# Shaping a nanobody against a DUF3024 protein

The target was a DUF3024 domain-containing protein from Flavobacteriaceae: MQIDLVSKLTHDYLASRLAPNQKKEDQNIFFTYENQTLEIYSIMEGFDGTSVKFPNAKAKRIKSKGIWKVYCMGQSMKWELYKPHSEVKDINEFLKLIDKDKYTMFWS

The binder began as this nanobody: QVQLQESGGGLVQAGGSLRLSCAASAALSTPYLLGWYRQAPGKERAAAAAAGSGGNSWAADSVKGRFTISRDNAKNTVYLQMNSLKPEDTAVYYCAAFDIGTGHYDYWGQGTQVTVSS

Predicted complex (target, then binder):
């Protein structure tokens, strides 16, 4: 099965985020890509058997405009447009933007 | 080694409010979420709310709209404002530092009791 380019680039980026000393089995950052929406999240496992997605970053493709809108989770606890840079042209630009994380909104 | 110290717990009537504080002995920034976990009688600890250094936050559905988390990086402190408290919010509330990259809870506080009477 052919994997789409968005998923491949995102997977490769997340793999590159492992610290030099970090064990691969400790990777705790994941993504979904469906319905033109990329969501990146971390898992907080409760001791009660539940698990919780902590939302890190979101990009939504707007095909008619050829752009992606960028979202962060703010204090409202809802996805908000990332005001410092709310639009990017492609996924590579999105991944670079969240990697820089100039205002510490995506990775804590 | 970082130590977390909770304060602000106590007894309150249903519908009331409490404000919890958690002070860290040193700065905890990326990749740490500072958060609140609660353990009700007879249950395991469950995540209630968490905040990153830039203000990004999360809260469990059971407390969303009633609890607000905030973080003061200059004081190395996270706050949990709990409004419209219900008896089911009765629990020991723990502060914890969670590394989002590894999934590990690296630091825990001792807990503070919140009791909500009907």
């Amino acid at each position: 099965m052919q994997i789409d380019l968005v998923s491949k680039l995102t997977h490769d980026y997340l793999a590159s985020r492992l610290a030099p000393n970090q064990k691969k089995e400790d990777q705790n950052i994941f993504f979904t890509y469906e319905n033109q929406t990329l969501e990146i999240y971390s898992i907080m496992e409760g001791f009660d058997g539940t698990s919780v997605k902590f939302p890190n970053a979101k990009a939504k493709r707007i095909k008619s405009k050829g752009i992606w809108k960028v979202y962060c989770m703010g204090q409202s606890m809802k996805w908000e447009l990332y005001k410092p840079h709310s639009e990017v042209k492609d996924i590579n630009e999105f991944l670079k933007l969240i990697d820089k994380d100039k205002y510490t909104m995506f990775w804590s | 080694q970082v130590q977390l110290q909770e304060s602000g717990g106590g007894l309150v009537q249903a519908g009331g409010s409490l404000r919890l504080s958690c002070a860290a002995s040193a700065a905890l920034s990326t990749p740490y979420l500072l958060g609140w976990y609660r353990q009700a009688p007879g249950k395991e600890r469950a995540a209630a709310a968490a905040a990153g250094s830039g203000g990004n936050s999360w809260a469990a559905d059971s407390v969303k709209g009633r609890f607000t988390i905030s973080r003061d990086n200059a004081k190395n402190t996270v706050y949990l404002q709990m409004n419209s408290l219900k008896p089911e919010d009765t629990a020991v509330y723990y502060c914890a530092a969670f590394d989002i990259g590894t999934g590990h809870y690296d630091y825990w506080g001792q807990g503070t009791q919140v009791t909500v009477s009907s």

The site centred on a hydrophobic strand surface formed by target M44, V52 and F54, flanked by loops carrying Q22, N28, F47 and the terminal W107 and S108. All three CDRs and part of the framework touched it.

Every structure and outcome here reflects a computer's reading of the interface, not an experiment. Numbering is sequential along each chain, not by antibody convention, and mutated positions always belong to the binder. Each step began from the working design, the best so far.

## 1. Positions 53, 56 and 101

The first step changed S to L at position 53, N to F at 56 and G to P at 101. The old residues touched target S108, F54, and Q22 with N28, respectively. Predicted affinity fell sharply. Binder F56 reached target P55 and M77, but binder P101 lost the hydrogen bond to target Q22, and binder T30 left the target's tail. Extra packing apparently could not repay those losses.

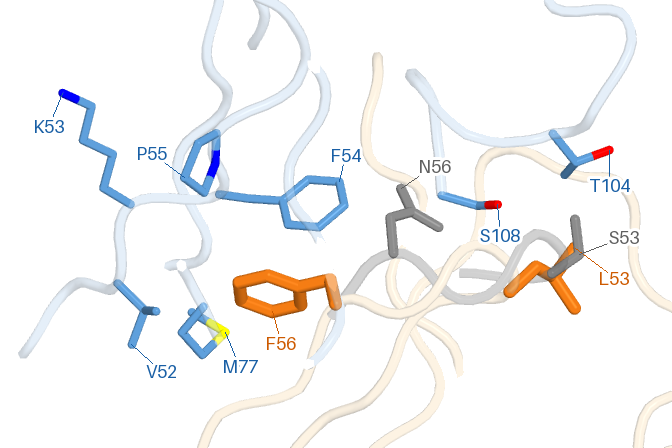
N to F at 56 and S to L at 53, old side chains gray and new orange, with target F54, M77 and S108 in blue. Each close-up shows one of several predicted models, with close polar atoms joined by dashes; the text follows the consensus of the predictions, so the two can differ.

## 2. Positions 52, 56 and 58

Next came G to S at position 52, N to R at 56 and W to N at 58. The glycine grazed target S108, the asparagine met F54, and the tryptophan covered M44, V52 and F54. Predicted affinity rose, and this became the working design.

In a shifted pose, binder R56 lay against target F54, M73, G74 and M77 and hydrogen-bonded to target N56 and the P55 backbone. Binder S52, N58 and Y37 bonded to the target backbone at S108, K53 and E45, respectively. Combining packing with bonds to exposed backbone probably helped, though no mutation was isolated.

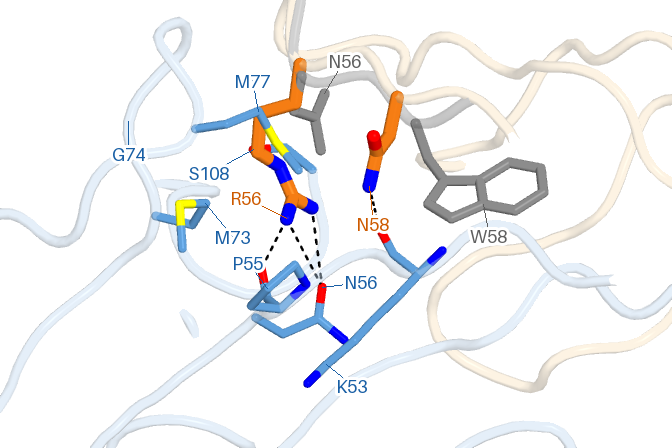
N to R at 56 and W to N at 58, with target K53, P55 and M77.

## 3. Position 31

A lone mutation, P to S at position 31, removed a ring resting on target W107. It was expected to help and was kept. Serine only brushed that tryptophan, but binder T30 gained target T104 and binder I100 gained target S42. Perhaps a freer CDR1 let the loops settle.

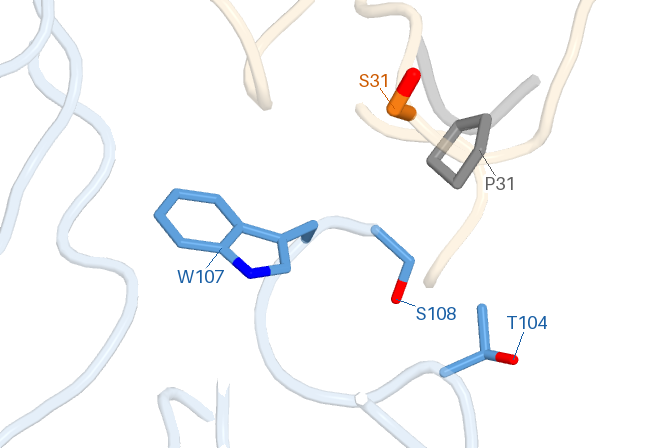
P to S at 31, with target T104, W107 and S108.

## 4. Positions 53, 56 and 103

This step combined S to L at position 53, R to D at 56 and G to Y at 103. The serine skimmed target S108, the arginine spanned the patch around M73, and the glycine bonded to N28. Predicted affinity plunged, and no reliable complex emerged. Losing arginine's reach or crowding CDR3 could explain it.

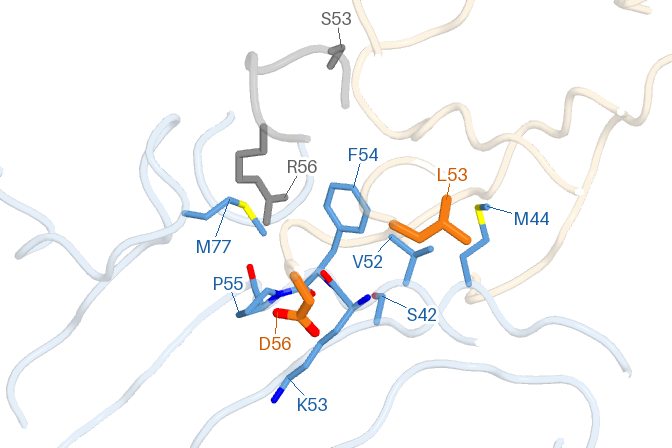
R to D at 56 and S to L at 53, with target F54, P55 and M77.

## 5. Positions 52, 55 and 103

Here the mutations were S to G at position 52, G to R at 55 and G to D at 103. The originals bonded to target S108, grazed Q75 and bonded to N28, respectively. The set was expected to hurt badly. The binder could not be placed with confidence, possibly because its loops needed the replaced glycines.

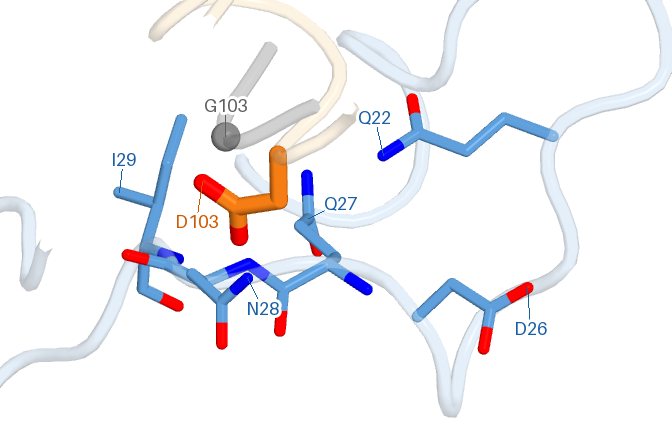
G to D at 103, with target Q22, D26 and N28.

## 6. Position 98

F to W at position 98 enlarged a ring touching target N28, S42 and I43. Predicted affinity held about level, so phenylalanine stayed. Tryptophan traded target S42 for M44, seemingly an even exchange.

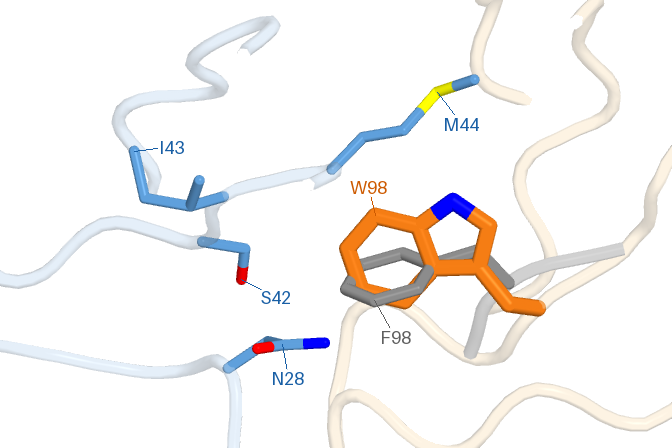
F to W at 98, with target N28, S42, I43 and M44.

## 7. Positions 31, 103 and 105

S to P at position 31 came with G to S at 103 and Y to F at 105. The outgoing residues brushed target W107 and bonded to N28 and E45, respectively. Predicted affinity fell. Binder S103 found target Q22 but lost the backbone pairing with target N28, while phenylalanine lacked the hydroxyl for target E45. Restoring proline probably also undid step 3's gain.

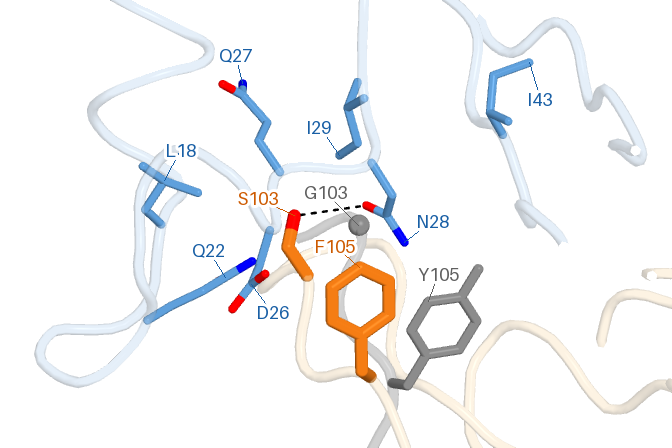
G to S at 103 and Y to F at 105, with target Q22, N28 and I43.

## 8. Positions 53, 101 and 105

Then came S to D at position 53, G to Y at 101 and Y to E at 105, whose target partners had been S108 (faintly), R17 and E45. A large drop in predicted affinity followed, with no dependable placement. New negative charge near target E45 may have contributed.

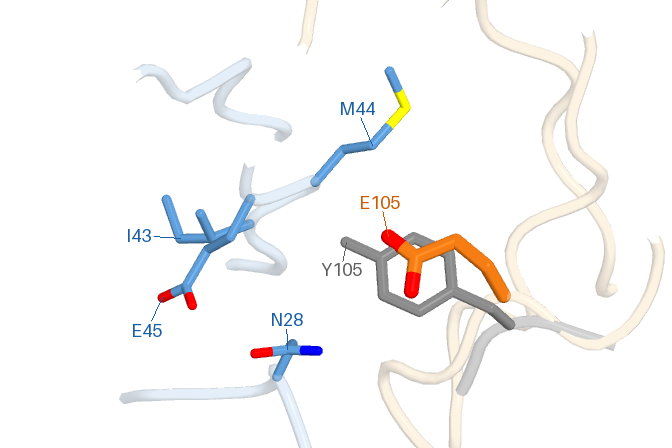
Y to E at 105, with target M44 and E45.

## 9. Positions 57, 100 and 104

This step made S to T at position 57, I to M at 100 and H to R at 104. The serine skimmed target F54 and M77, the isoleucine met S42 and W107, and the histidine leaned on Q22. The trio was expected to help and entered the working design.

Binder M100 added packing against target S108 and a backbone bond to target R17. Binder R104 bonded to target N21, while threonine changed little. Longer, flexible side chains plausibly reached the site's rim better.

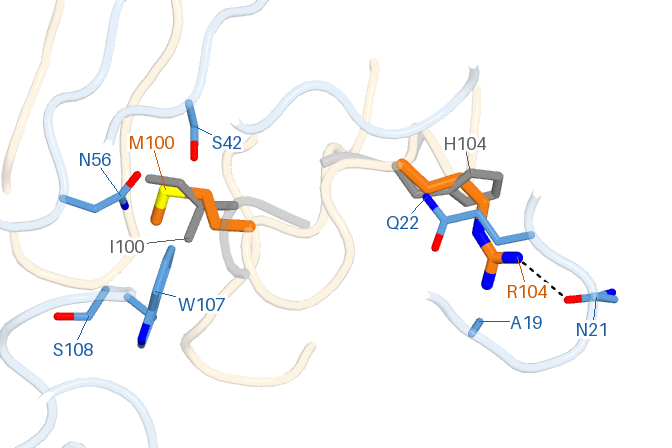
I to M at 100 and H to R at 104, with target N21, Q22, W107 and S108.

## 10. Positions 33, 104 and 105

L to P at position 33 joined R to A at 104 and Y to I at 105. Between them, the old residues held target M44, F54, N21, Q22 and E45. Predicted affinity fell steeply. None of the replacements kept a stable contact, probably for lack of reach.

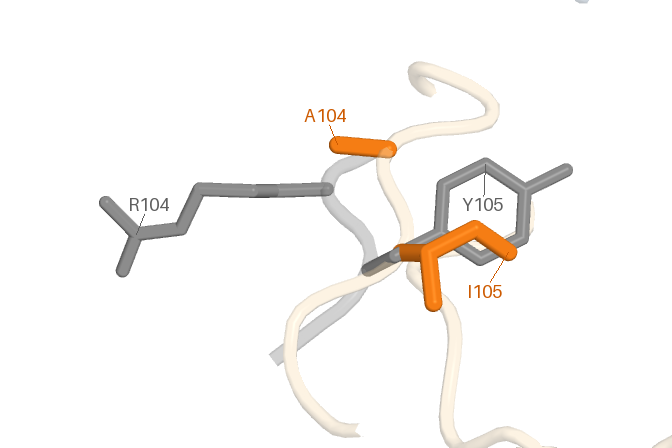
Y to I at 105 and R to A at 104, with no target residue close enough to draw.

## 11. Positions 33, 55 and 56

The mutations were L to H at position 33, G to Y at 55 and R to S at 56. Leucine and arginine had both pressed on target F54, and glycine grazed Q75. This was expected to hurt greatly, and the binding arrangement became uncertain. Stripping cover from the hydrophobic patch was a plausible cause.

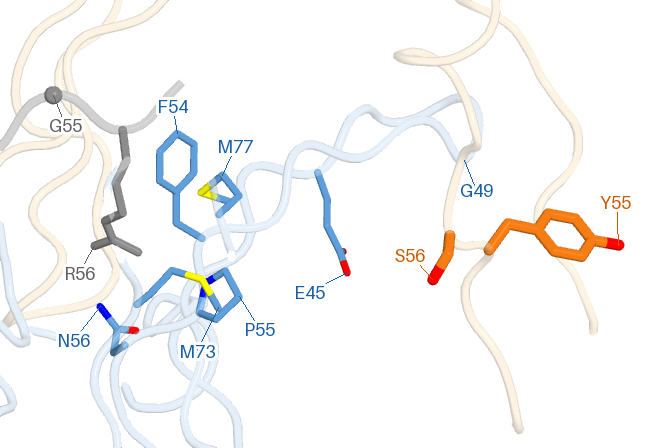
R to S at 56 and G to Y at 55, with target F54, M73 and M77.

## 12. Positions 55, 58 and 59

G to L at position 55, N to I at 58 and A to L at 59 followed. The asparagine bonded to target K53, while the others skimmed Q75 and V52. Predicted affinity declined. Binder I58 lost that bond and its contact with target F54, and the leucines added no contacts. Hydrophobicity alone seemed a poor substitute.

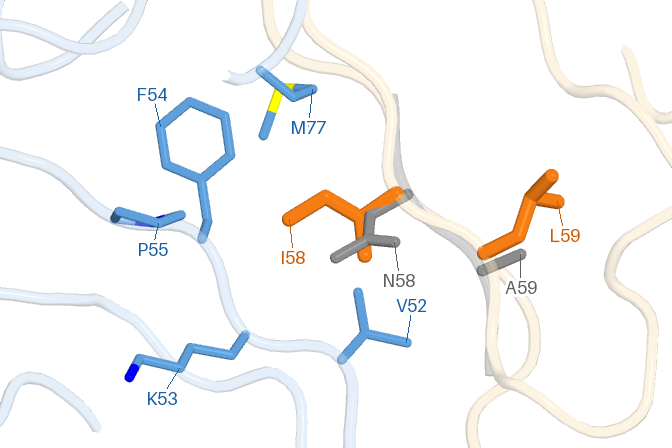
N to I at 58 and A to L at 59, with target V52, K53 and F54.

## 13. Position 53

S to L at position 53 was now tried alone, replacing a serine at the edge of target S108. It was expected to hurt. Leucine touched just as lightly, and neighbouring binder S52 lost target F54, suggesting that bulk disturbed the loop.

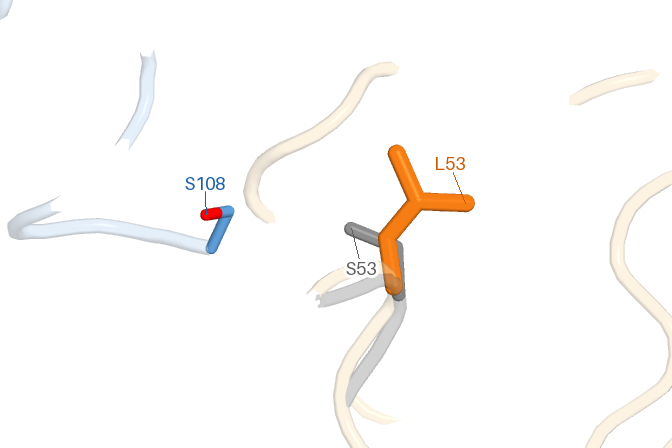
S to L at 53, with target S108.

## 14. Positions 31, 54 and 105

This step made S to D at position 31, G to L at 54 and Y to V at 105. The serine brushed target W107, the glycine bonded to Q75 and S108, and the tyrosine engaged M44 and E45. Predicted affinity barely moved, and the working design stood. Binder L54 kept its backbone bonds and added packing against target M105 and S108, perhaps offsetting the contacts lost with tyrosine.

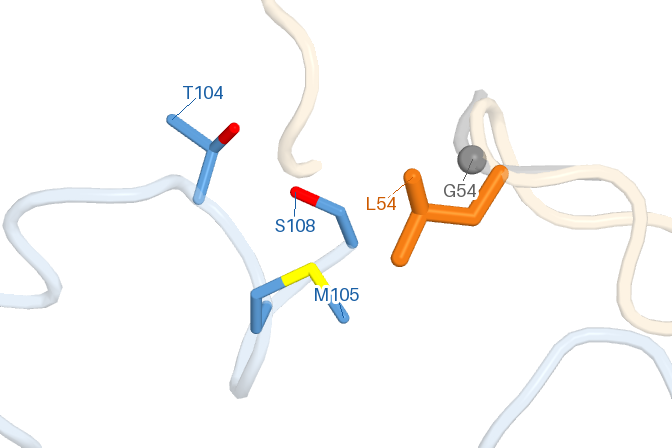
G to L at 54, with target T104, M105 and S108.

## 15. Positions 30, 58 and 105

T to P at position 30 accompanied N to F at 58 and Y to I at 105. Their target partners had included T104, K53 and E45, respectively. Predicted affinity dropped heavily. Binder F58 spread toward target M44 and T50 without the K53 bond, and binder I105 and Y37 both let go of target E45. The ring may have displaced the framework.

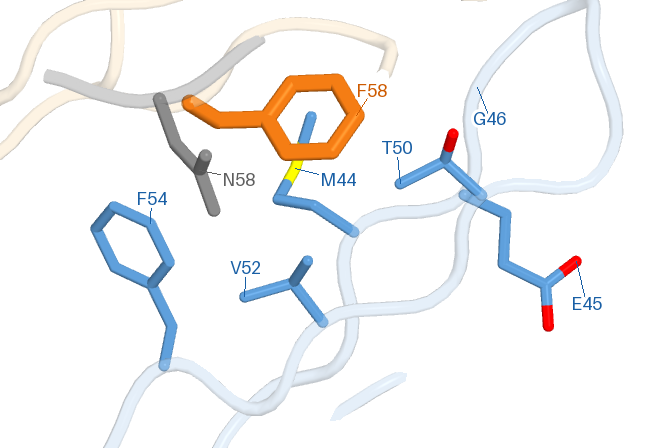
N to F at 58, with target M44, T50, V52 and F54.

## 16. Positions 57, 58 and 104

Here T to L at position 57 came with N to F at 58 and R to Y at 104. The threonine skimmed target F54 and M77, and the others bonded to K53 and N21. The combination was expected to hurt severely. The binder shifted, its Y104 met target D26, and both earlier bonds vanished. Binder L33 also lost target M44, again suggesting a disturbed central fit.

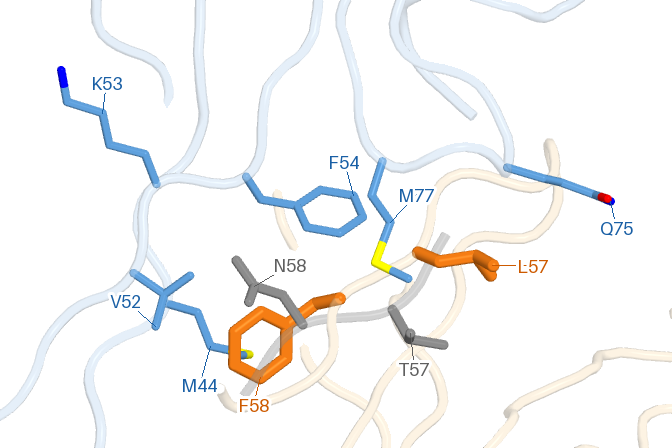
N to F at 58 and T to L at 57, with target V52, F54, Q75 and M77.

## 17. Positions 33, 50 and 52

L to I at position 33, A to V at 50 and S to M at 52 altered residues that all lay against target F54. Predicted affinity fell a long way, leaving no trustworthy structure. Branching and bulk may have overfilled a snug space.

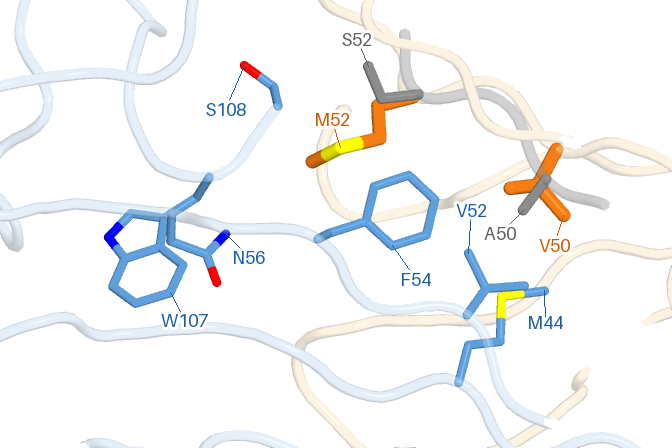
S to M at 52 and A to V at 50, with target M44, F54 and S108.

## What this target wants

The best design carried the mutations from steps 2, 3 and 9, with predicted affinity far above the start: QVQLQESGGGLVQAGGSLRLSCAASAALSTSYLLGWYRQAPGKERAAAAAASSGGRTNAADSVKGRFTISRDNAKNTVYLQMNSLKPEDTAVYYCAAFDMGTGRYDYWGQGTQVTVSS

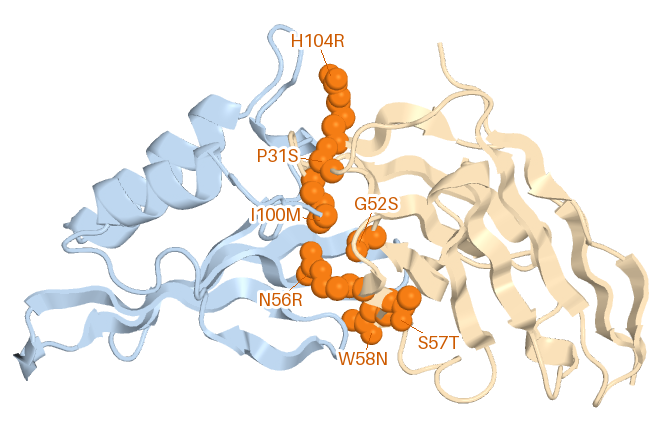
The final complex, target pale blue and binder pale orange, with changed side chains as orange spheres.

The predictions favored a close fit over target M44 and F54, supplied by binder L33 and a small A50. Beside it, they favored side chains that both pack and bond to target backbone: serine at position 52, arginine at 56 and asparagine at 58. The binder's framework also carried contacts, through Y37 to target E45 and through E44 and R45 to target F47.

In CDR3, they accepted phenylalanine or tryptophan at 98 and favored long, flexible residues at 100 and 104, with glycines retained at 101 and 103. Tyrosine at 105 contributed contacts but was replaceable in one combination.

Single mutations argued against proline at 31 and leucine at 53. Less certainly, because the changes came in groups, the predictions disfavored shortening 56, putting hydrophobic residues at 58, replacing those CDR3 glycines and crowding the centre.